# Fitting an antibody to a carrier domain

The surface this antibody Fv covered had two parts: a stretch of helix, and a neighbouring run of loop rich in acidic and polar side chains. It belonged to a carrier domain-containing protein from Campylobacterales.

Target sequence: MKINLLKKEEKMETKIIKIASELFESNITIESKIGDVENWDSLGQINLFMAIESDLGLSFDPDDVIANDTIKKIIELIDRNKL

Starting design: VH: EVKLHQSGAELVNPGASVKISCKAPGYDFKRQPVEWVKQRPGHGLEWIGEINPKKGKTNYNEKFKDKATFTADTSSNTAYMQLSSLTSDDSAVYYCAKNIPKYWGQGTTVTVSS VL: DIELTQSPSSMYASLGERVTITCKASQDIGDILNWFQQKPGKSPKTLIYHDDILEDGVPSRFSGSGSGQDYSLIISSLEFEDMGIYYCLQFYKKGQTFGGGTKLELK

The two are predicted to dock like this:
């Protein structure tokens, strides 16, 4: 008999890295930034934020999409917008 | 399925250089980085670094940045790794890999004679 | 650099036995860890990525678990074809590193 267990909550950094790795089909690290892989260009940046919005139920200002061009910055942006 | 084909085994003198090739299918070559991995007998696997083929951007493991040089030729869908100033510590099997290393080349054995 | 310490370095196990191979990181790597199998004379084969996602075509007897600094590869019921060397790899930071490997031999 299988017990339905609530899935353990992942850290935000893990979620963001997994989303980016799946989107770009590449190794994305905590230190990765726009341009580190070919698919992470200007369009890829937009697609990354859209995937994050969809997966995490968030909403970002367009200026934040442009300004936060590293994995670390994206995580910091998300953390700053929580109380 | 992506198949990666590497150049053949090399027997080289100390102090020389060697250039290893890794050919990928054309439809896949520019999609993701080509990664390079070293395996010495009994020493496991070491990540050397990667190259993004379209623009040639490289990322090196700091340990190898003075040893290895990556290039890519999109017209032939081939990535290259040059190893310089060879010593016995460079004797190893070298692999190329792609796609969160899902696809691996068959390996290239480099033997540095003493 | 992030160091990965695998345990044991080698082991013997019987067919049908449950096998656990561990990988301890020198810092929290956020579950950003892959497992590979390498058979003699062959290229490595990816088994698990991001700690617990099984690669397509890999038997369900393989699983991964762990968090923070402590990760395990589990083979629920060892089969003859599972003989080989198992490696963990972190790619949490640039300068990805492999564990030292665990050689798995059948009794």
């Amino acid at each position: 008999m299988k017990i339905n267990l609530l899935k353990k909550e992942e850290k935000m950094e893990t979620k963001i890295i997994k989303i980016a790795s799946e989107l770009f089909e590449s190794n994305i690290t905590i230190e990765s930034k726009i341009g580190d892989v070919e698919n992470w260009d200007s369009l890829g940046q937009i697609n990354l934020f859209m995937a994050i919005e969809s997966d995490l139920g968030l909403s970002f200002d367009p200026d934040d999409v442009i300004a936060n061009d590293t994995i670390k910055k994206i995580i910091e942006l998300i953390d700053r917008n929580k109380l | 399925e992506v198949k990666l084909h590497q150049s053949g085994a090399e027997l080289v003198n100390p102090g020389a250089s060697v250039k290893i090739s890794c050919k990928a299918p054309g439809y896949d070559f520019k999609r993701q980085p080509v990664e390079w991995v070293k395996q010495r007998p009994g020493h496991g696997l070491e990540w050397i670094g990667e190259i993004n083929p379209k623009k040639g951007k490289t990322n090196y493991n700091e340990k190898f940045k003075d040893k290895a040089t990556f290039t890519a030729d999109t017209s032939s869908n081939t990535a290259y790794m040059q190893l310089s100033s060879l010593t016995s510590d460079d004797s190893a099997v070298y692999y190329c890999a792609k796609n969160i290393p899902k696809y691996w080349g068959q390996g290239t054995t480099v033997t540095v004679s003493s | 650099d992030i160091e990965l310490t695998q345990s044991p370095s080698s082991m013997y196990a019987s067919l049908g036995e449950r096998v656990t191979i561990t990988c301890k990181a020198s810092q929290d790597i956020g579950d950003i860890l892959n497992w590979f199998q390498q058979k003699p004379g062959k290229s490595p084969k990816t088994l698990i990525y991001h700690d617990d996602i099984l690669e397509d075509g890999v038997p369900s007897r393989f699983s991964g678990s762990g968090s923070g600094q402590d990760y395990s590869l589990i083979i629920s019921s060892l089969e003859f074809e599972d003989m080989g060397i198992y490696y963990c790899l972190q790619f949490y930071k640039k300068g990805q590193t492999f564990g030292g490997g665990t050689k798995l031999e059948l009794k």

Every structure and binding effect here came from a model's assessment of the interface, with nothing measured. Each variant was built on the running best, initially the starting design. Binder residues are marked VH or VL, and unmarked residues are the target's. Numbering is sequential along each chain, without an antibody scheme.

## 1. VL K93Q

VL Lys93, in CDR-L3, rested against Glu31. The predicted verdict on glutamine was a loss. It kept that contact, although VL Lys94 stopped packing against the same glutamate. Removing a positive charge beside an acidic loop may have been the cost.

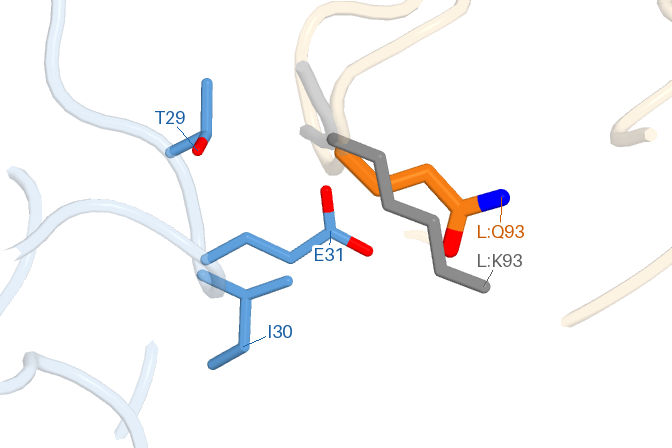
VL K93Q beside Thr29, Ile30 and Glu31, with the old side chain gray, the new one orange and target residues blue. In every panel, a dashed line is a polar contact in that particular model; the description keeps to bonds found in a majority of the models.

## 2. VH Q32I

VH Gln32, in CDR-H1, hydrogen-bonded to Glu25. Predicted binding after the substitution was about the same. Isoleucine leaned against Glu25 instead, apparently an even trade, and the running best kept its glutamine.

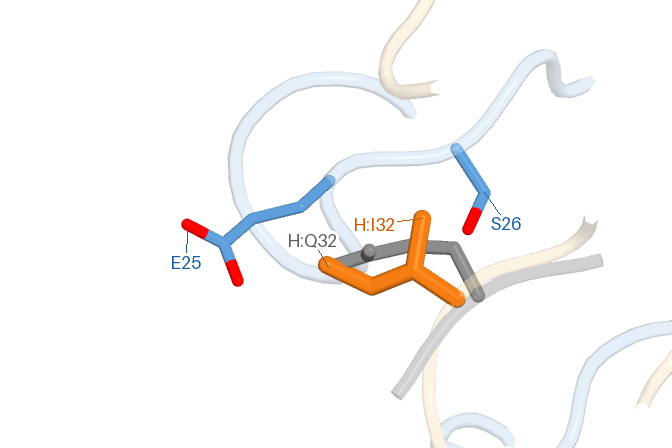
VH Q32I with Glu25 and Ser26.

## 3. VH R31Y and VL K93M

VH Arg31 formed a salt bridge from CDR-H1 to Glu25, while VL Lys93 touched Glu31. With both replaced, the binder was predicted to hold the target less firmly. It could not be placed reliably, so its new contacts were unknown. Losing positive charges near glutamates was a plausible cause, but neither substitution could be singled out.

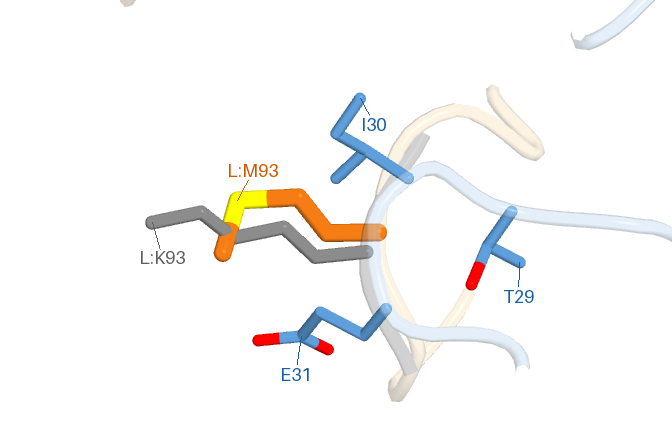
VL K93M with Thr29, Ile30 and Glu31.

## 4. VH I100D

VH Ile100, in CDR-H3, lay across Glu25, Ser26 and Asn27. Introducing aspartate lowered the computed affinity. It still touched Ser26 and Asn27 and added a hydrogen bond to the Asn27 backbone, but lost Glu25. That bond, and new salt bridges elsewhere to Lys8, probably could not repay the cost of bringing a carboxylate out of water near a glutamate.

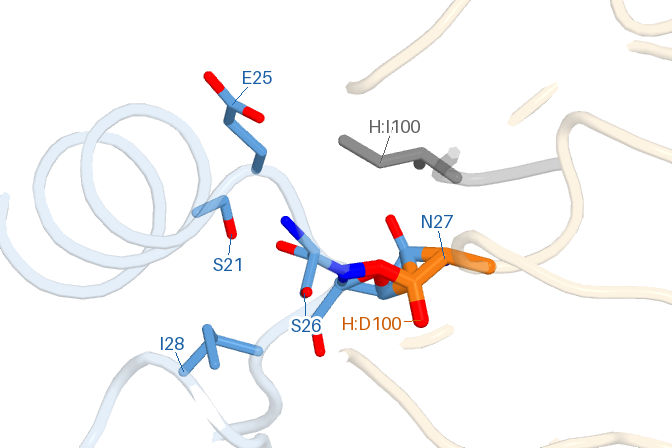
VH I100D with Ser21 and Glu25 through Ile28.

## 5. VL Y92S

VL Tyr92, in CDR-L3, nestled against Glu13, Ile17 and Ile30. It also hydrogen-bonded to Glu13 and, backbone to backbone, to Ile30. For serine, the computed verdict was a large loss. No dependable binding arrangement emerged, likely because serine was too small to span helix and loop as the ring had.

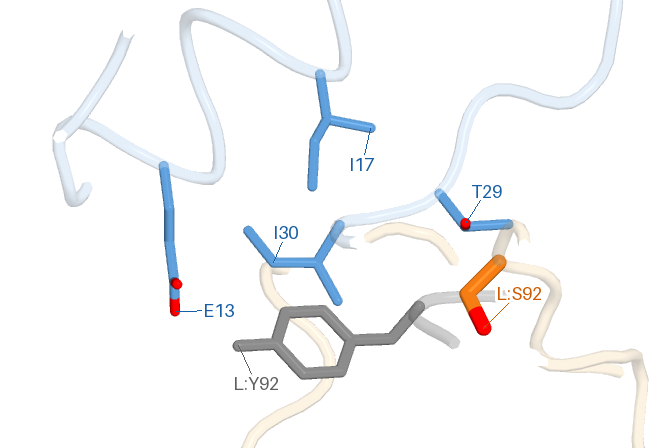
VL Y92S laid onto the earlier design's pose, with Glu13, Ile17 and Ile30.

## 6. VH K57G and VL Y92H

VH Lys57, in CDR-H2, formed a salt bridge with Asp36 while sitting near the like-charged Lys33. VL Tyr92 linked Glu13, Ile17 and Ile30. Modelled binding after the pair was far weaker. The complex was too uncertain to read, and this variant alone could not separate the lost lysine from the lost tyrosine.

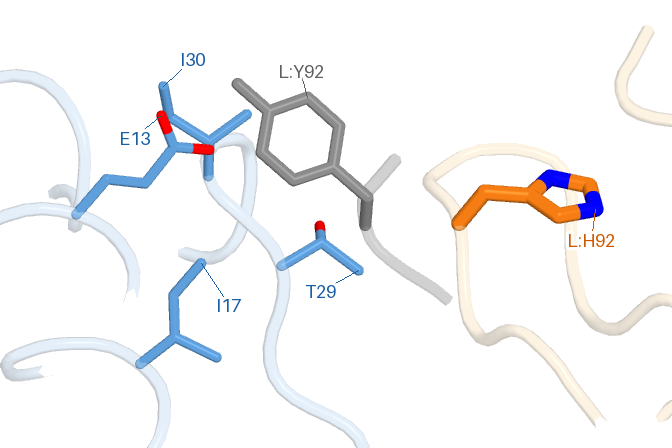
VL Y92H with Glu13, Ile17, Thr29 and Ile30.

## 7. VL I32Y

VL Ile32, in CDR-L1, made a hydrophobic contact with Ile17 on the helix. With tyrosine there, the binder was expected to grip far less firmly. Its position on the target became uncertain. The larger ring may have crowded a spot that isoleucine fitted snugly.

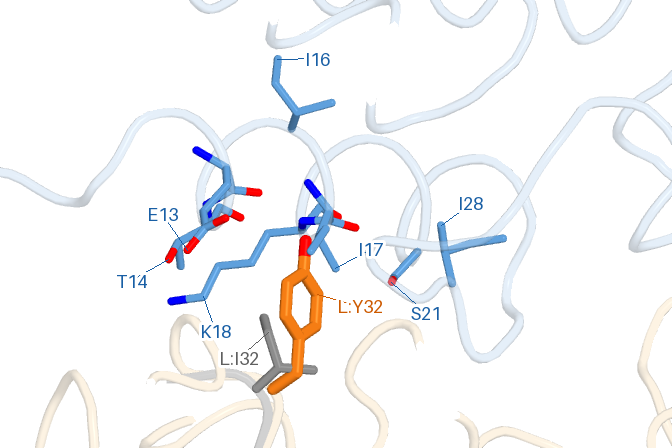
VL I32Y laid onto the earlier design's pose, with Thr14, Ile17, Lys18 and Ser21.

## 8. VL Y92H

Here histidine alone replaced VL Tyr92, the partner of Glu13, Ile17 and Ile30. Introducing it sharply lowered predicted affinity, leaving no trustworthy view of the contacts. This substitution was therefore damaging even without VH K57G. A smaller, more polar ring probably covered the target's isoleucines poorly.

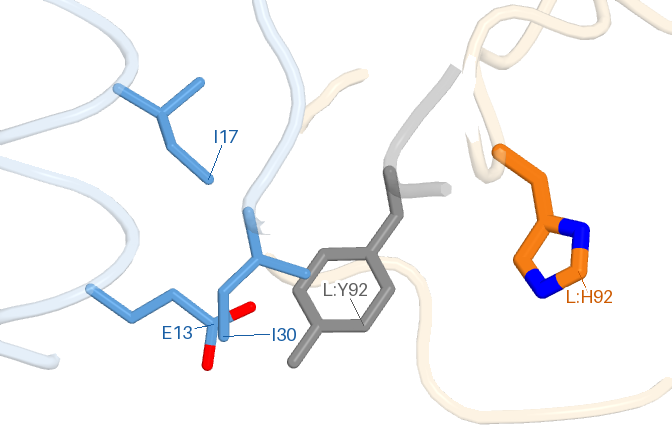
VL Y92H with Glu13, Ile17 and Ile30.

## 9. VL G30D and VL Y92F

VL Gly30, in CDR-L1, hydrogen-bonded through its backbone to Thr14, near where VL Tyr92 bonded to Glu13. The pair was scored as a large predicted loss, and the docking was unresolved. Phenylalanine lacked tyrosine's hydroxyl, while aspartate brought negative charge toward Glu13. Either or both could have been responsible.

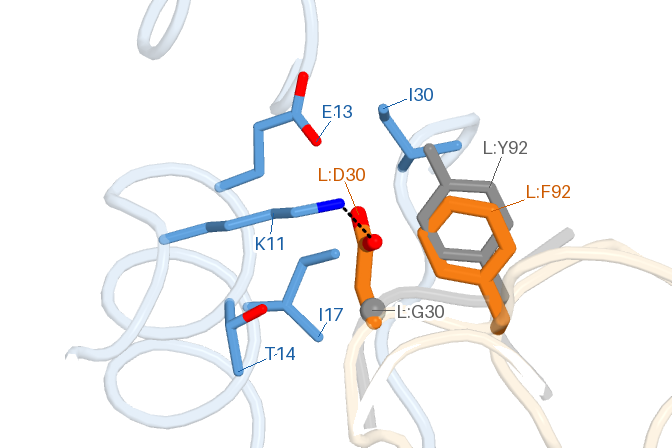
VL G30D and VL Y92F with Glu13, Thr14, Ile17 and Ile30.

## 10. VH I100M

Methionine replaced VH Ile100, which covered Glu25, Ser26 and Asn27. Predicted binding after this substitution was stronger, making it the running best. Methionine kept Glu25 and Ser26 and reached Ser21 in place of Asn27. Elsewhere, VH Arg31 and VH Asn52 gained hydrogen bonds to Asn39 and Glu38 respectively. A longer, flexible, uncharged side chain seemed to suit this junction of helix and loop.

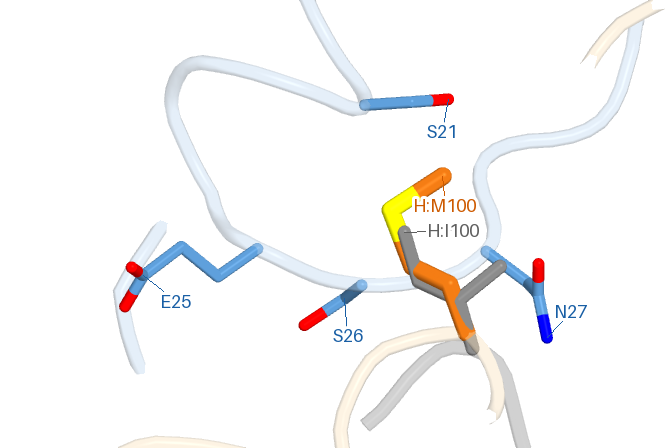
VH I100M with Ser21, Glu25, Ser26 and Asn27.

## 11. VL D31E and VL F91G

In the running best, VL Asp31 touched Thr14, and VL Phe91 lay against Asn27 and Thr29. With both substitutions, the modelled binder held the target more firmly, and both were carried forward.

VL Glu31 kept the Thr14 contact despite nearing the like-charged Glu10, and VL Gly91 hydrogen-bonded through its backbone to Asn27. VL Asp51 gained a salt bridge to Lys7, while VH Met100 lost touch with Ser21 and Glu25. Removing the ring may have let VL settle differently, though neither substitution was tested alone.

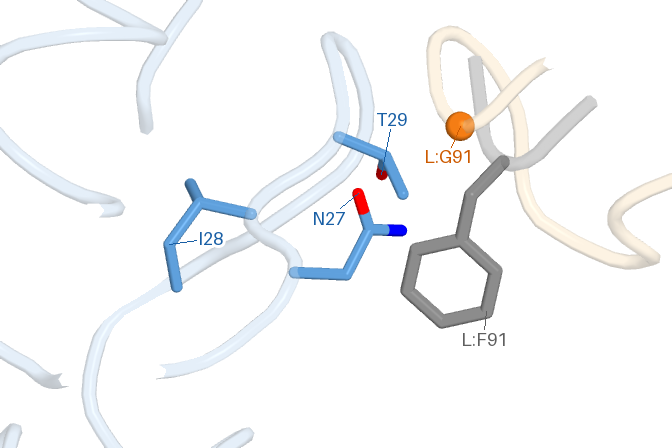
VL F91G with Asn27, Ile28 and Thr29.

## 12. VL G91V and VL Y92D

VL Gly91 bonded to Asn27, and VL Tyr92 still met Glu13, Ile17 and Ile30. Introducing valine and aspartate greatly reduced the expected affinity, and no reliable complex was modelled. Aspartate probably both stripped away hydrophobic contact and repelled Glu13. Valine's share was unknown.

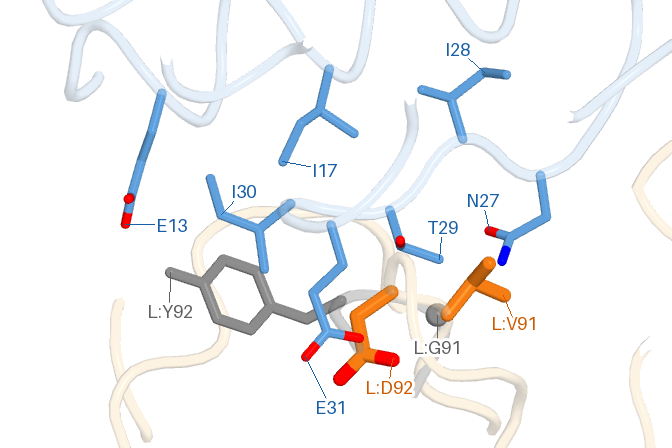
VL G91V and VL Y92D laid onto the earlier design's pose, with Glu13, Ile17, Asn27 and Ile30.

## 13. VL D51I

VL Asp51, in CDR-L2, held the recently gained salt bridge to Lys7. The modelled verdict on isoleucine was a loss. It found no lasting partner on the target, and although VH Met100 regained Ser21, that apparently did not offset the missing charge pair.

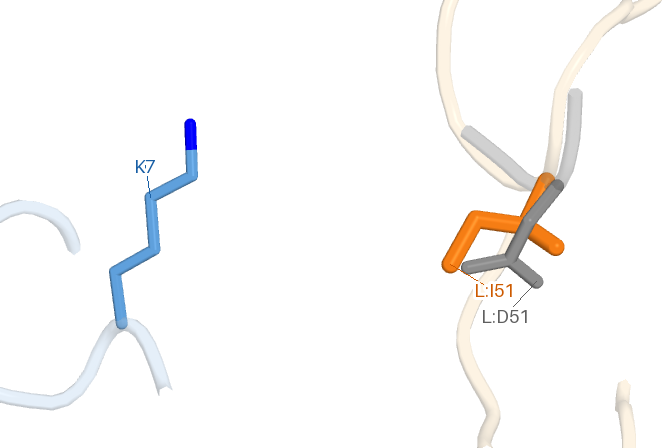
VL D51I with Lys7.

## 14. VL G30S and VL G91T

Both glycines made backbone hydrogen bonds, VL Gly30 to Thr14 and VL Gly91 to Asn27. Computed binding after the pair was stronger, and this became the running best.

VL Ser30 kept the Thr14 bond, and also touched and hydrogen-bonded to Glu13. VL Thr91 rested against Asn27 in place of the backbone bond. Small polar side chains may have filled spare room without crowding, but the gain could not be assigned to either one.

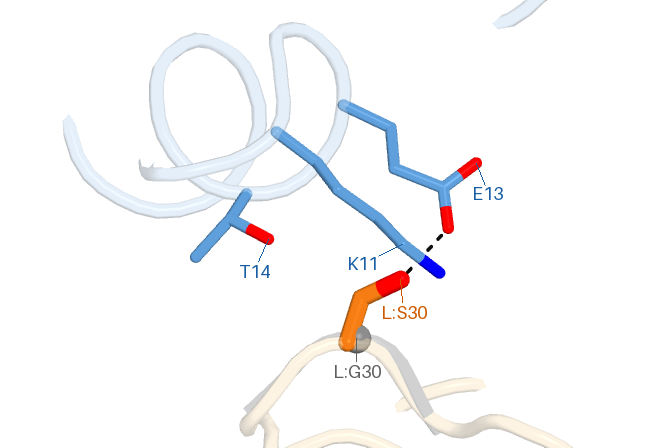
VL G30S with Lys11, Glu13 and Thr14.

## 15. VH Q32S and VH N52Q

VH Gln32 now lay against Ser26, hydrogen-bonding to it and to the Glu25 backbone. VH Asn52, in CDR-H2, only grazed Gly35 and Asp36. With both changed, the binder was predicted to hold about as firmly, so neither was kept. VH Ser32 made little contact, whereas VH Gln52 reached Val37 and Glu38 and bonded to the latter's backbone. The effects may have cancelled.

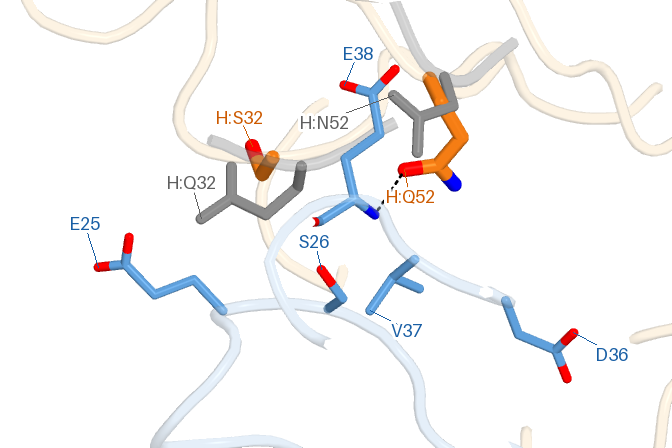
VH Q32S and VH N52Q with Glu25, Ser26, Val37 and Glu38, the old binder laid onto the new pose.

## 16. VH K30T and VH N52Q

VH Lys30, in CDR-H1, just brushed Glu38, as VH Asn52 did Gly35 and Asp36. Introducing threonine and glutamine left predicted affinity roughly unchanged, and the running best stood. VH Thr30 hydrogen-bonded to Glu38, but this time VH Gln52 stayed at the fringe. A bond at the rim may have offered little over bonding to water.

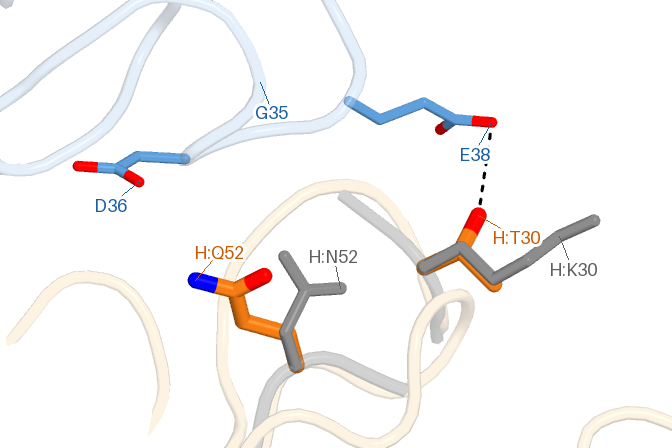
VH K30T and VH N52Q with Gly35, Asp36 and Glu38.

## 17. VL Y92P

Proline replaced VL Tyr92, which touched Glu13, Ile17 and Ile30 and paired with the Ile30 backbone. The predicted verdict was a large loss, with no clear placement of the binder. Proline lacked both the aromatic ring and a backbone NH, and may also have distorted CDR-L3.

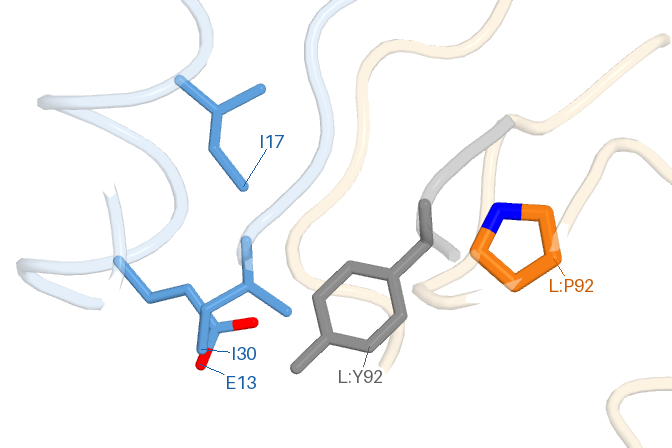
VL Y92P with Glu13, Ile17 and Ile30.

## What this target wants

The best design was variant 14, carrying VH I100M with VL G30S, VL D31E and VL F91T, the last reached by way of glycine. Its interface was modelled confidently, and its predicted binding was far better than the starting design's.

Final design: VH: EVKLHQSGAELVNPGASVKISCKAPGYDFKRQPVEWVKQRPGHGLEWIGEINPKKGKTNYNEKFKDKATFTADTSSNTAYMQLSSLTSDDSAVYYCAKNMPKYWGQGTTVTVSS VL: DIELTQSPSSMYASLGERVTITCKASQDISEILNWFQQKPGKSPKTLIYHDDILEDGVPSRFSGSGSGQDYSLIISSLEFEDMGIYYCLQTYKKGQTFGGGTKLELK

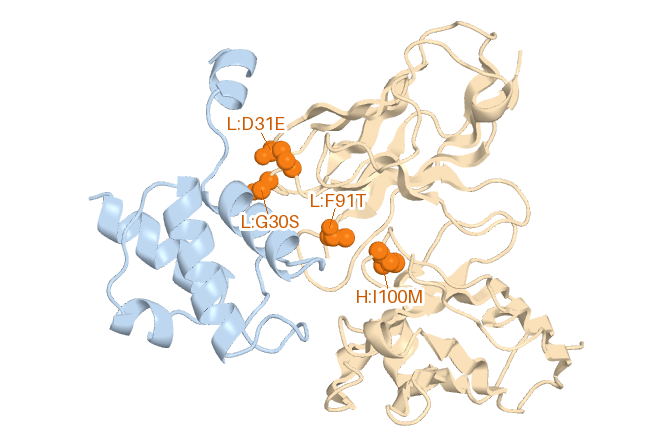
The whole final complex, with the target pale blue, the binder pale orange and side chains that differ from the start as orange spheres.

Above all, the predictions favored tyrosine at VL 92, bridging Glu13 and Ile17 on the helix and Ile30 in the loop. Every variant that replaced it fared far worse, though phenylalanine and aspartate were tried only alongside other substitutions. Beside it, they preferred the compact, hydrophobic VL Ile32 to a bulky tyrosine against Ile17.

Around that core, they favored small polar side chains, as a pair, at VL 30 and VL 91, facing Glu13 and Asn27. VL Glu31 ended up bonded to Thr14, with its own contribution untested. At VH 100, methionine beat isoleucine and aspartate trailed, although methionine's final contact was only a backbone hydrogen bond to Asn27.

The predictions also favored keeping complementary charges: VL Asp51 near Lys7, VL Lys93 near Glu31 and, less certainly, VH Arg31 near Glu25. VH positions 30, 32 and 52 tolerated the substitutions tried. The moves to avoid were replacing VL Tyr92, putting a large ring at VL 32, placing an acid at VH 100 and neutralizing those complementary charges.